Scientist: The target is the PemK-like protein of Schleiferilactobacillus harbinensis: METGDLCLFYVPYPEDSSGDGKTRPVAVLALSDGEHVLLYTVTTKYENKSATIKKQYAPIKQWQQAGLDHPSWIDVRGVLRVPRKLLEQRRVLWVGRLTAEDMTIWADYIRRRGKRA

The starting nanobody, numbered sequentially, is: QVQLQESGGGLVQAGGSLRLSCAASGSISPNRSMGWYRQAPGKQRELVAAIRNEGGLKYANSVKGRFTISRDNAANTVYLQMNSLKPEDTAVYYCNVVRPRRFIPSFDYWGQGTQVTVSS

Co-folded model of the target and the binder:
């Protein structure tokens, strides 16, 4: 998996839970250490979010070209850092890849979040 | 409803070749990711190769240069040409059509799988 890949990441519920696993659409950012990746949550739930939260939602303008079914956003707060080996050992379905334009937008939102510190 | 049928598996010596086919018996949006995933005993299902008509190709690093995915839209069929096969390629190979959904259980379509066994 490389930076800009969109994937469905299947997470089984814990064994003591009554539910099935949960599919999470994610955007992949490969880290330079070669050992870890960042998984950013992709969501269609935008309209009912607060203005503060919406500032953290990078739009995927060309969502159809990327392989998605609906207008979607990348939640730059919703990041999970995982070992690359874990990603390789899990059920991960390849949906498609972000366009160059949408990767630029995504990078801008990540930078903006970092500057708020 | 889409049904997927894999074929082309079998027993082959290391260094040999096999060609897998996945026929779909239903309507599939042409921009959906279709692909091959494999599961060895005691391991989780992993991506091998995937194809989108307008969105390009994806290969696992372990198969790059040896495996080629292709798609025949008229026959609604995806192929996996596997060359230079190694014992570690031994697995059940599954065909899949991806249907991305927000936080809802996936409606992914899988075939029944085809066994590939590579002897040393």
């Amino acid at each position: 998996m490389e930076t800009g890949d969109l994937c469905l990441f299947y997470v089984p519920y814990p064994e003591d839970s009554s539910g099935d696993g949960k599919t999470r659409p994610v955007a992949v950012l490969a880290l330079s250490d070669g050992e870890h990746v960042l998984l950013y949550t992709v969501t269609t739930k935008y309209e009912n979010k607060s203005a503060t939260i919406k500032k953290q939602y990078a739009p995927i303008k060309q969502w159809q070209q990327a392989g998605l079914d609906h207008p979607s956003w990348i939640d730059v707060r919703g990041v999970l850092r995982v070992p690359r080996k874990l990603l390789e050992q899990r059920r991960v379905l390849w949906v498609g890849r972000l366009t160059a334009e949408d990767m630029t937008i995504w990078a801008d939102y990540i930078r903006r979040r970092g500057k708020r510190a | 409803q889409v049904q997927l049928q894999e074929s082309g598996g079998g027993l082959v010596q290391a260094g040999g070749s096999l060609r897998l086919s996945c026929a779909a018996s239903g309507s599939i949006s042409p921009n959906r990711s279709m692909g091959w995933y494999r599961q060895a005993p005691g391991k989780q299902r992993e991506l091998v190769a995937a194809i989108r008509n307008e969105g390009g190709l994806k290969y696992a690093n372990s198969v790059k240069g040896r495996f080629t995915i292709s798609r025949d839209n008229a026959a609604n069929t995806v192929y996996l040409q596997m060359n230079s096969l190694k014992p570690e390629d031994t697995a059940v190979y599954y065909c899949n059509v991806v249907r991305p959904r927000r936080f809802i259980p996936s409606f992914d379509y899988w075939g029944q799988g085809t066994q590939v066994t590579v002897s040393s």

Colleague: Every structure and binding outcome here comes from computation, not measurement.

Scientist: Take S33→Y, G56→Y and N96→D. Binder S33 touches target W94 and V95, hydrogen-bonding to W94's backbone; G56 and N96 graze target W94 and L93, respectively. Before I order this variant, does it hurt binding?

Colleague: Yes, predicted binding suffers badly. No reliable pose emerges; the tyrosines may crowd the target's W94.

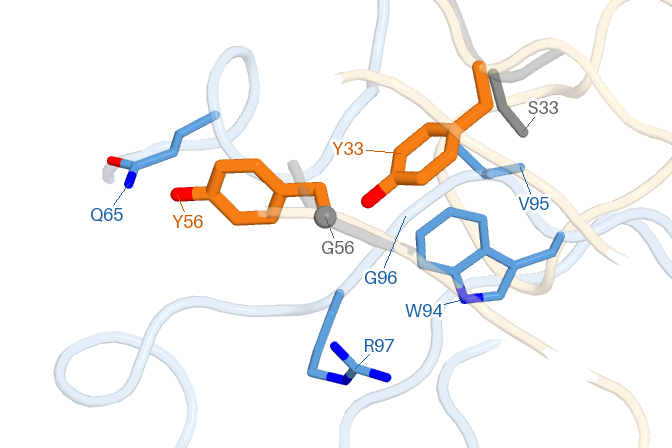
S33→Y and G56→Y overlaid on the earlier pose near target W94 and V95, with old side chains gray, new ones orange and target residues blue. Here and below, any dashes link polar atoms that lie close in one sampled model; a bond that most other predictions lack is treated as absent in the text.

Scientist: Would S33→H, I104→L and D108→G be preferred over the running best? I104 brushes target T23, and D108 rests against target L93.

Colleague: No, the starting design is predicted to bind far better. The placement is uncertain; perhaps a ring cannot fit the serine's space.

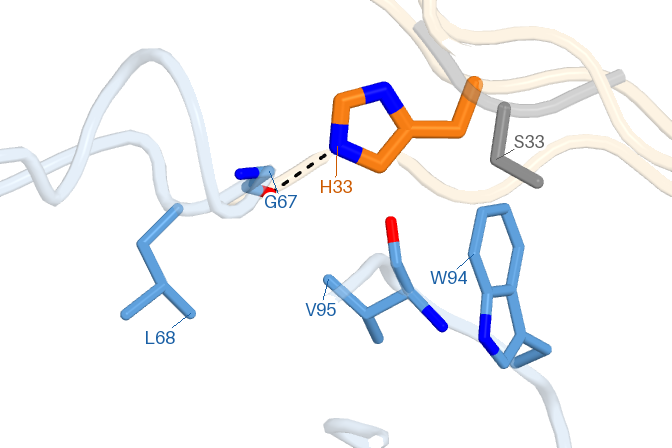
S33→H near target W94 and V95.

Scientist: CDR1's R32 forms a salt bridge with target D69, and CDR3's P100 touches target L68, D69 and V95. Which way does binding move with R32→N and P100→L?

Colleague: Upward: predicted binding improves, making this the running best. N32 loses the bridge, but L100 also reaches target L8, and binder N31 and R101 gain hydrogen bonds to target L68 and D69. Leucine plausibly fills this hydrophobic patch better, though neither substitution is isolated.

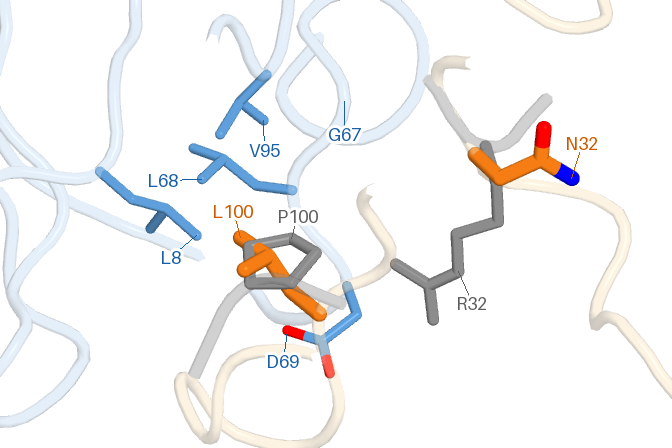
P100→L and R32→N with target L8, L68, D69 and V95.

Scientist: Assuming N31→R, A50→L and R101→L were built, would that beat the running best? N31 bonds to target L68's backbone, A50 touches target W94, and R101's backbone bonds to target D69.

Colleague: Probably not; it is predicted to fall far short. Without a dependable pose, I can only suspect crowding at 31 or 50.

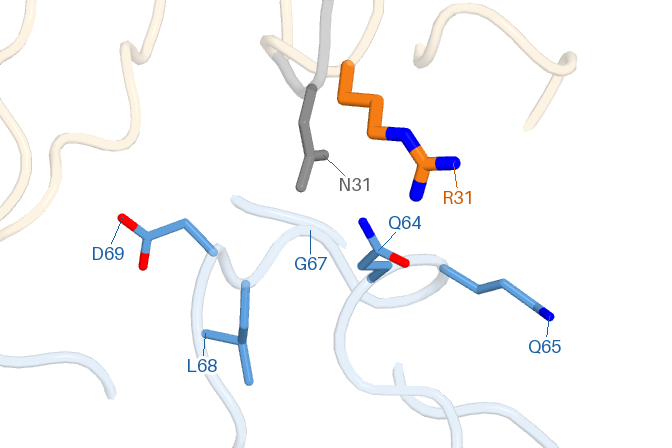
N31→R overlaid on the earlier pose near target G67 and L68.

Scientist: Do S33→L, R101→Q and F103→H hurt binding? S33 and R101 bond to target W94 and D69, while F103 lies against target P25, V42, T43 and T44.

Colleague: Yes, severely in the prediction, with no settled pose. Leucine cannot replace serine's hydroxyl, and histidine may be too polar for phenylalanine's site.

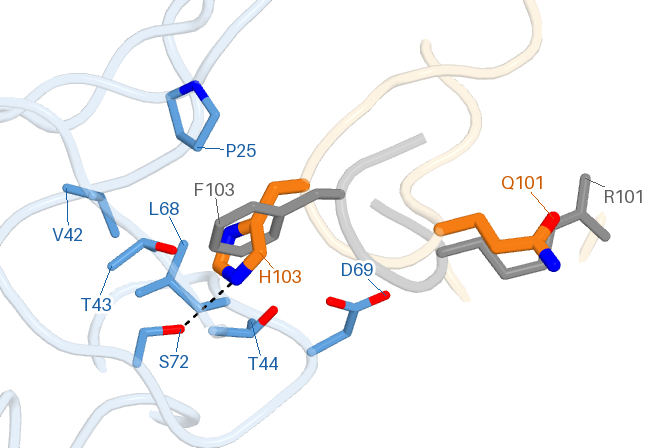
F103→H and R101→Q with target P25, V42, T43, T44 and D69.

Scientist: Would S33→N, L57→M and R102→Q be preferable? S33 bonds to target W94, L57 grazes target W94 and R97, and R102 touches target H70 and bonds through its backbone to target D69.

Colleague: No, the running best is expected to bind far better. N33 bonds to the target's W94 and V95 backbones, but M57 has no lasting contact and Q102 shifts to target T44. Leaving the target's D69 and H70 may be costly.

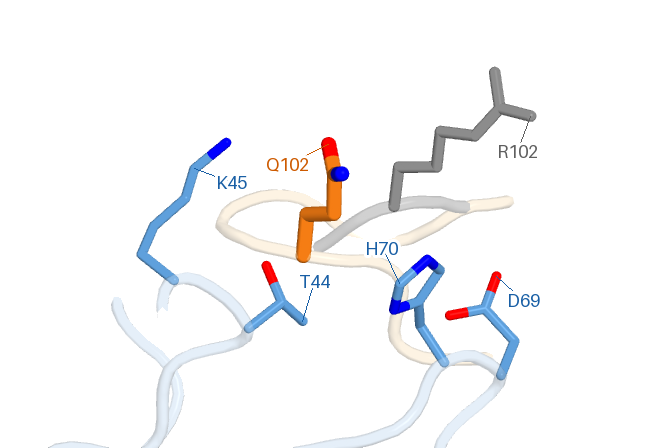
R102→Q with target T44, D69 and H70.

Scientist: What direction for N31→I with R101→G? N31 touches target G67 and bonds to target L68; R101's backbone bonds to target D69.

Colleague: Sharply downward in the model, and the pose is unresolved. Isoleucine lacks asparagine's polar amide, and glycine may loosen CDR3.

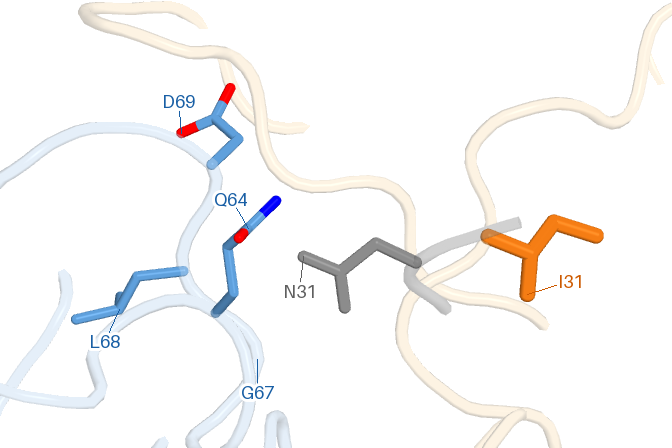
N31→I overlaid on the earlier pose near target G67 and L68.

Scientist: In CDR2, G56 and L57 skim target W94. K58 touches it and forms salt bridges with target E2 and D5, close to target R97. Would G56→T, L57→A and K58→G beat the running best?

Colleague: Most likely, yes: predicted binding improves, and all three carry forward. T56 and G58 make only light contact, but A57's backbone bonds to target R97, and binder L47 reaches target W94. Removing bulk and a positive charge beside that arginine may outweigh the lost bridges.

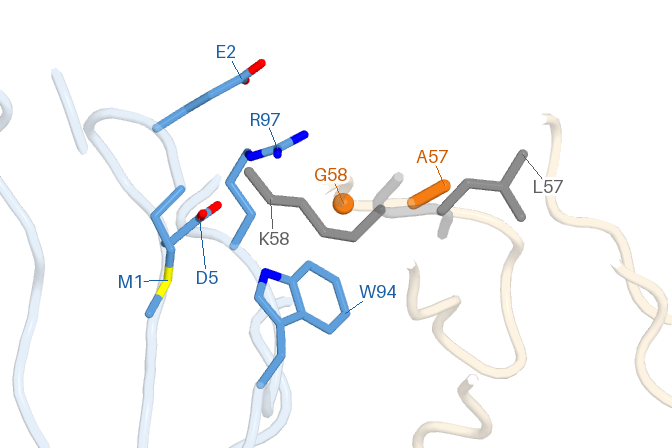
K58→G and L57→A with target E2, D5, W94 and R97.

Scientist: Before I order A57→V, G58→A and L100→I, do they hurt? A57 bonds to target R97, G58 skims target W94, and L100 touches target L8 and V95.

Colleague: Yes, modelled binding suffers. V57 keeps its bond and A58 meets target W94, but I100 trades target L8 for L68, and binder N31 and S33 lose hydrogen bonds. The changed shapes may displace neighbouring loops.

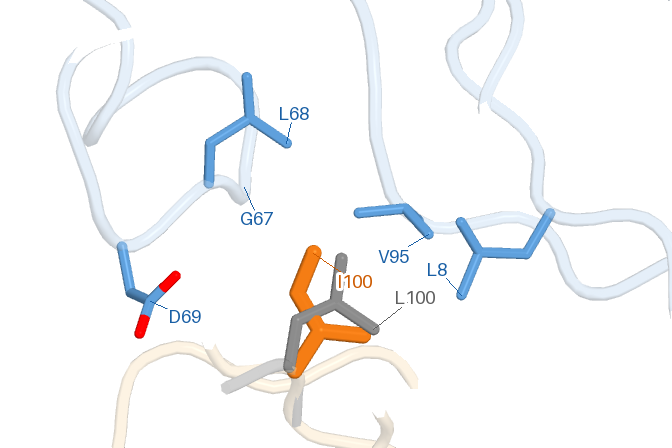
L100→I with target L8, L68 and V95.

Scientist: Would V98→F, L100→F and F103→Y be preferred? V98 grazes target L93 and W94, L100 touches target L8 and V95, and F103 covers target P25, V42 to T44, and L68.

Colleague: No, the running best is predicted to bind better. Both new phenylalanines make broader contact, and Y103 bonds to target T43 and S72 while leaving L68. These contacts don't explain the decline.

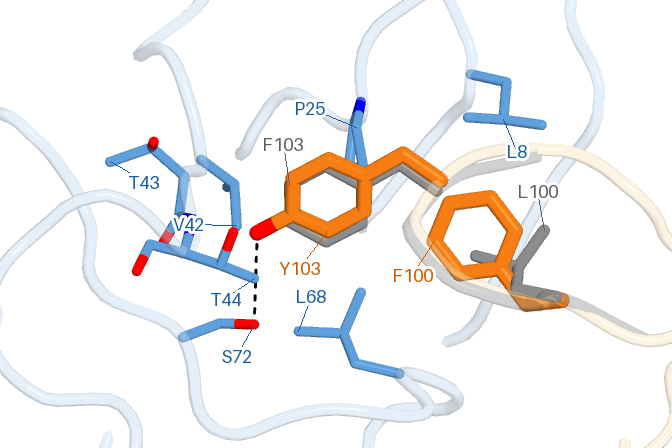
F103→Y and L100→F with target L8, P25, T43 and S72.

Scientist: Which direction for R52→S and V98→T? R52 bonds to the target's Q64 and Q65 backbones and touches its A66, G67, W94 and G96. V98 grazes target L93 and W94.

Colleague: Steeply downward, by prediction, with no trustworthy pose. Serine is probably too short to span arginine's site, and threonine adds polarity beside hydrophobic residues.

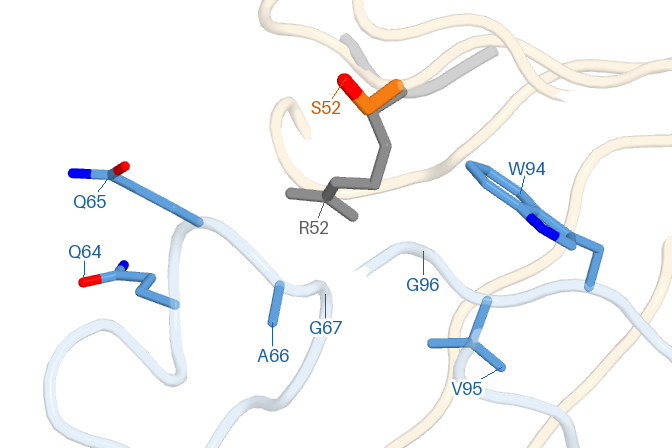
R52→S overlaid on the earlier pose near target Q64, Q65 and W94.

Scientist: If built, would N96→R, R102→E and P105→K beat the running best? N96 brushes target L93, R102's backbone bonds to target D69, and P105 touches target L8.

Colleague: Probably not; predicted binding falls far short. R96 bonds to target R90's backbone, K105 moves to target L93, and binder N31, S33 and Y37 lose hydrogen bonds. E102 keeps its bond, but its charge may be unwelcome beside target D69.

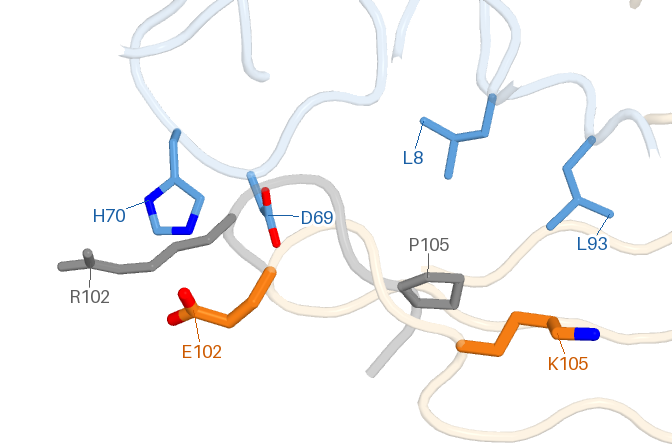
R102→E and P105→K with target L8, D69, H70 and L93.

Scientist: Do A57→L, L100→F and R102→L hurt binding? A57 and R102 bond through their backbones to target R97 and D69; L100 touches target L8 and V95.

Colleague: Yes, the computed loss is large. L57 keeps its bond and F100 adds target P25 and L68, but L102 loses the D69 bond, touching target T44 and H70. Binder F103 and P105 lose contacts too, suggesting that CDR3 is displaced.

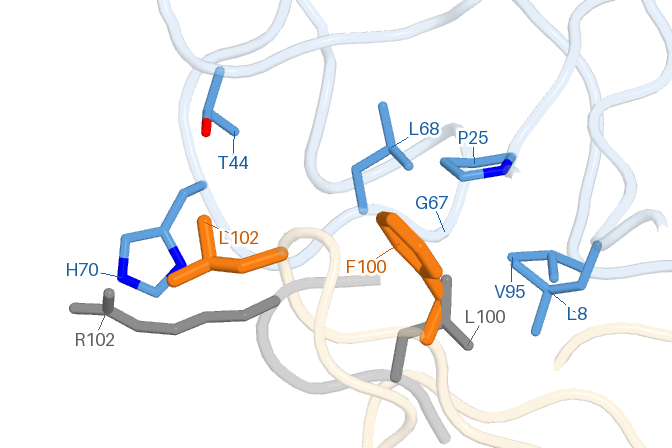
L100→F and R102→L with target L8, P25, T44 and H70.

Scientist: Would T56→V, V98→L and F107→D be preferred? T56 skims target W94 and R97, V98 skims target L93 and W94, and F107 has no lasting target contact.

Colleague: Yes, this variant is predicted to bind better and becomes the running best. V56 settles against target R97, and L98 against target L93 and V95, while D107 stays unengaged. Framework contacts with target M1, E88 and R91 appear. A snugger hydrophobic fit may contribute, but the credit cannot be divided.

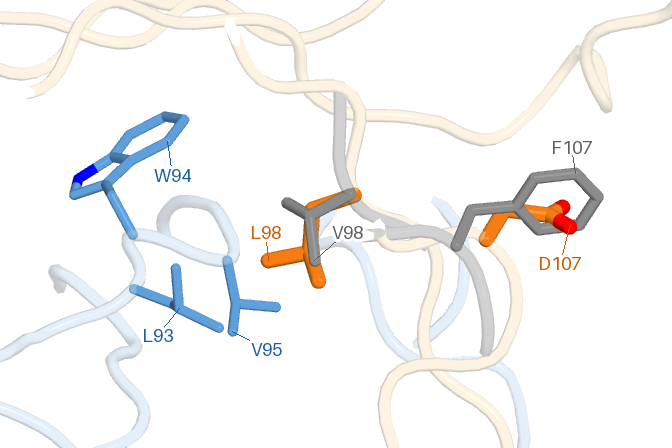
V98→L and F107→D with target L93, W94 and V95.

Scientist: What direction for A50→G, G58→Y and R102→G? A50 touches target W94, G58 grazes it, and R102 now bonds to both target D69 and H70.

Colleague: Downward: modelled binding deteriorates. Y58 reaches target M1, D5 and W94, but G50 hardly meets that tryptophan and G102 loses target H70. Binder L47 and Y59 lose target M1, so tyrosine may simply displace existing contacts.

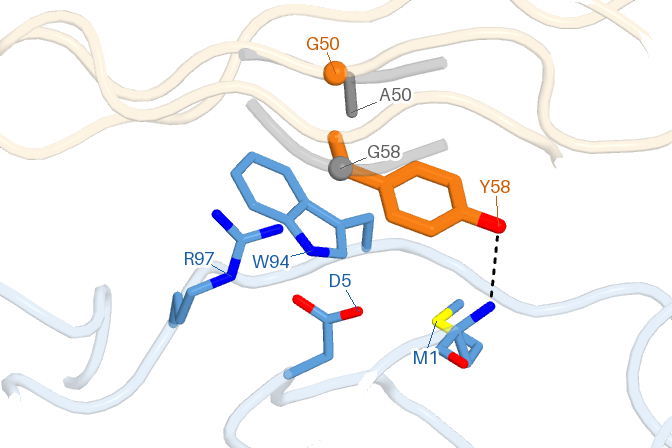
G58→Y and A50→G with target M1, D5 and W94.

Scientist: Would G58→A, R102→P and P105→T beat the running best? G58 skims target W94 and R97, R102 bonds to target D69 and H70, and P105 touches target L8.

Colleague: Probably not; it is expected to fall short. A58 meets target W94, but T105 disengages and P102 touches target H70 without either bond. Proline has no backbone NH to donate, which may matter here.

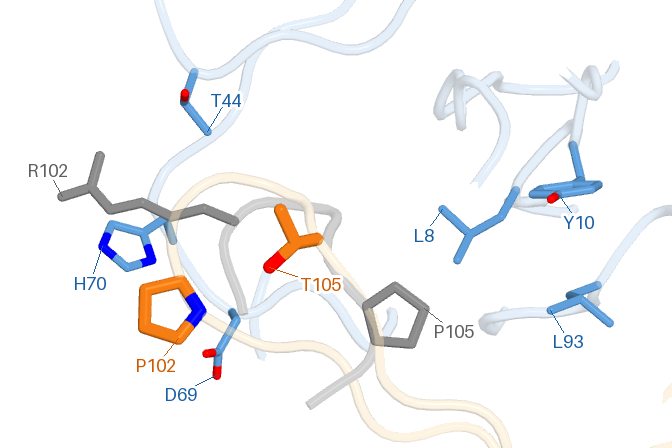
R102→P and P105→T with target L8, D69 and H70.

Scientist: Before I order I51→V, N96→M and R101→K, do they hurt? I51 grazes target W94, N96 has no stable contact, and R101 brushes target D69.

Colleague: Yes, predicted binding weakens. V51 changes little, M96 meets target L93, and K101's backbone bonds to target D69. Framework contacts with target M1, R84 and R91 disappear, possibly offsetting those gains.

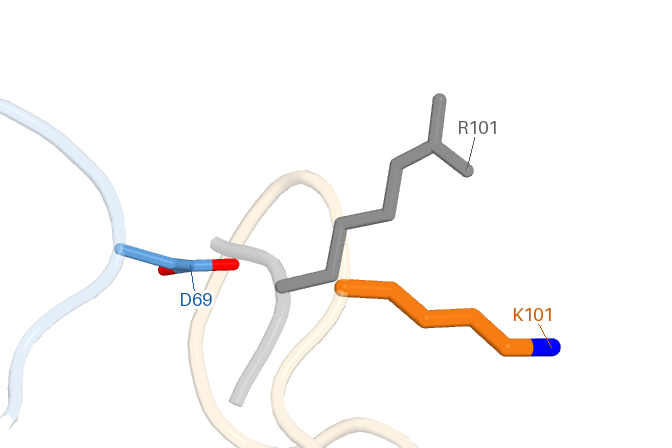
R101→K with target D69.

Scientist: Would E54→Q, A57→I and L100→Y be preferred? E54 grazes target Q65, A57 bonds to target R97, and L100 touches target L8 and V95.

Colleague: No, the running best is predicted to bind far better. Q54 disengages and I57 keeps its bond, but binder V56 leaves target R97 and Y100 swaps target L8 for L68. Both larger side chains may fit poorly.

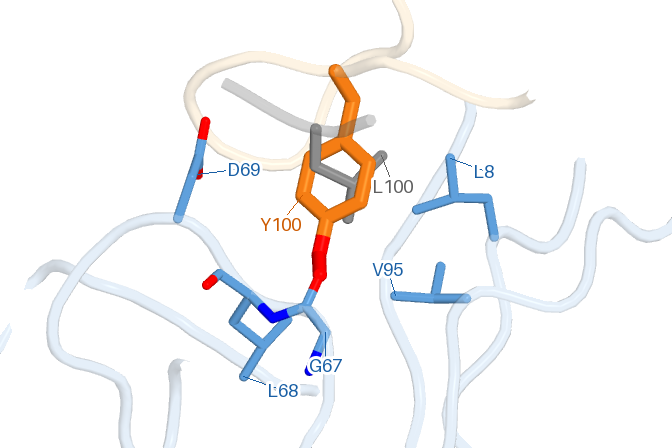
L100→Y with target L8, L68 and V95.

Scientist: And the direction for N31→I, V56→T and F103→D? N31 skims target Q64, G67 and L68, V56 touches target R97, and F103 covers target P25, V42 to T44, and L68.

Colleague: Far downward in the prediction. T56 still touches target R97, but I31 and D103 make no lasting contact. A short, charged aspartate probably cannot replace the ring on that largely nonpolar surface.

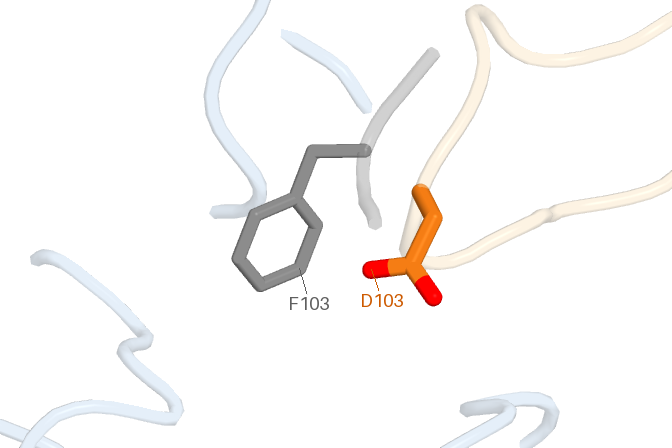
F103→D, with the old binder overlaid on the new pose.

Scientist: Which design is best overall?

Colleague: The one carrying R32→N, G56→V, L57→A, K58→G, V98→L, P100→L and F107→D. It has a confidently modelled interface and is predicted to bind far better than the start: QVQLQESGGGLVQAGGSLRLSCAASGSISPNNSMGWYRQAPGKQRELVAAIRNEGVAGYANSVKGRFTISRDNAANTVYLQMNSLKPEDTAVYYCNVLRLRRFIPSDDYWGQGTQVTVSS

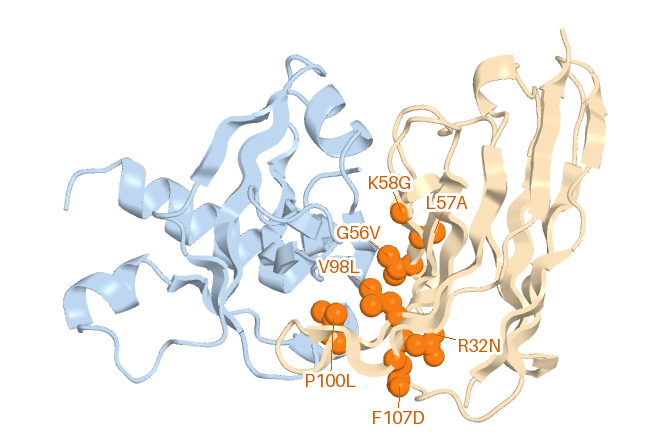
The final complex, with the target pale blue, the binder pale orange and substituted side chains as orange spheres.

Scientist: So what does this target want?

Colleague: The predictions favor hydrophobic cover for the target's L93, W94, V95 and L8, supplied by binder Y37, L47, A50, L98, L100, P105 and W110, plus F103 over the target's P25 and V42 to T44. For polar contacts, they favor a small S33 bonding to target V95's backbone, a long R52 reaching target Q64, and R102 at target D69 and H70. Beside target R97, compact, uncharged V56, A57 and G58 do well.

They disfavor larger residues at binder 33, 57 and 58, aromatics at 100, and replacing R52, R102 or F103. Substitutions always come in groups, so each preference is an inference, and extra contacts alone do not ensure better predicted binding.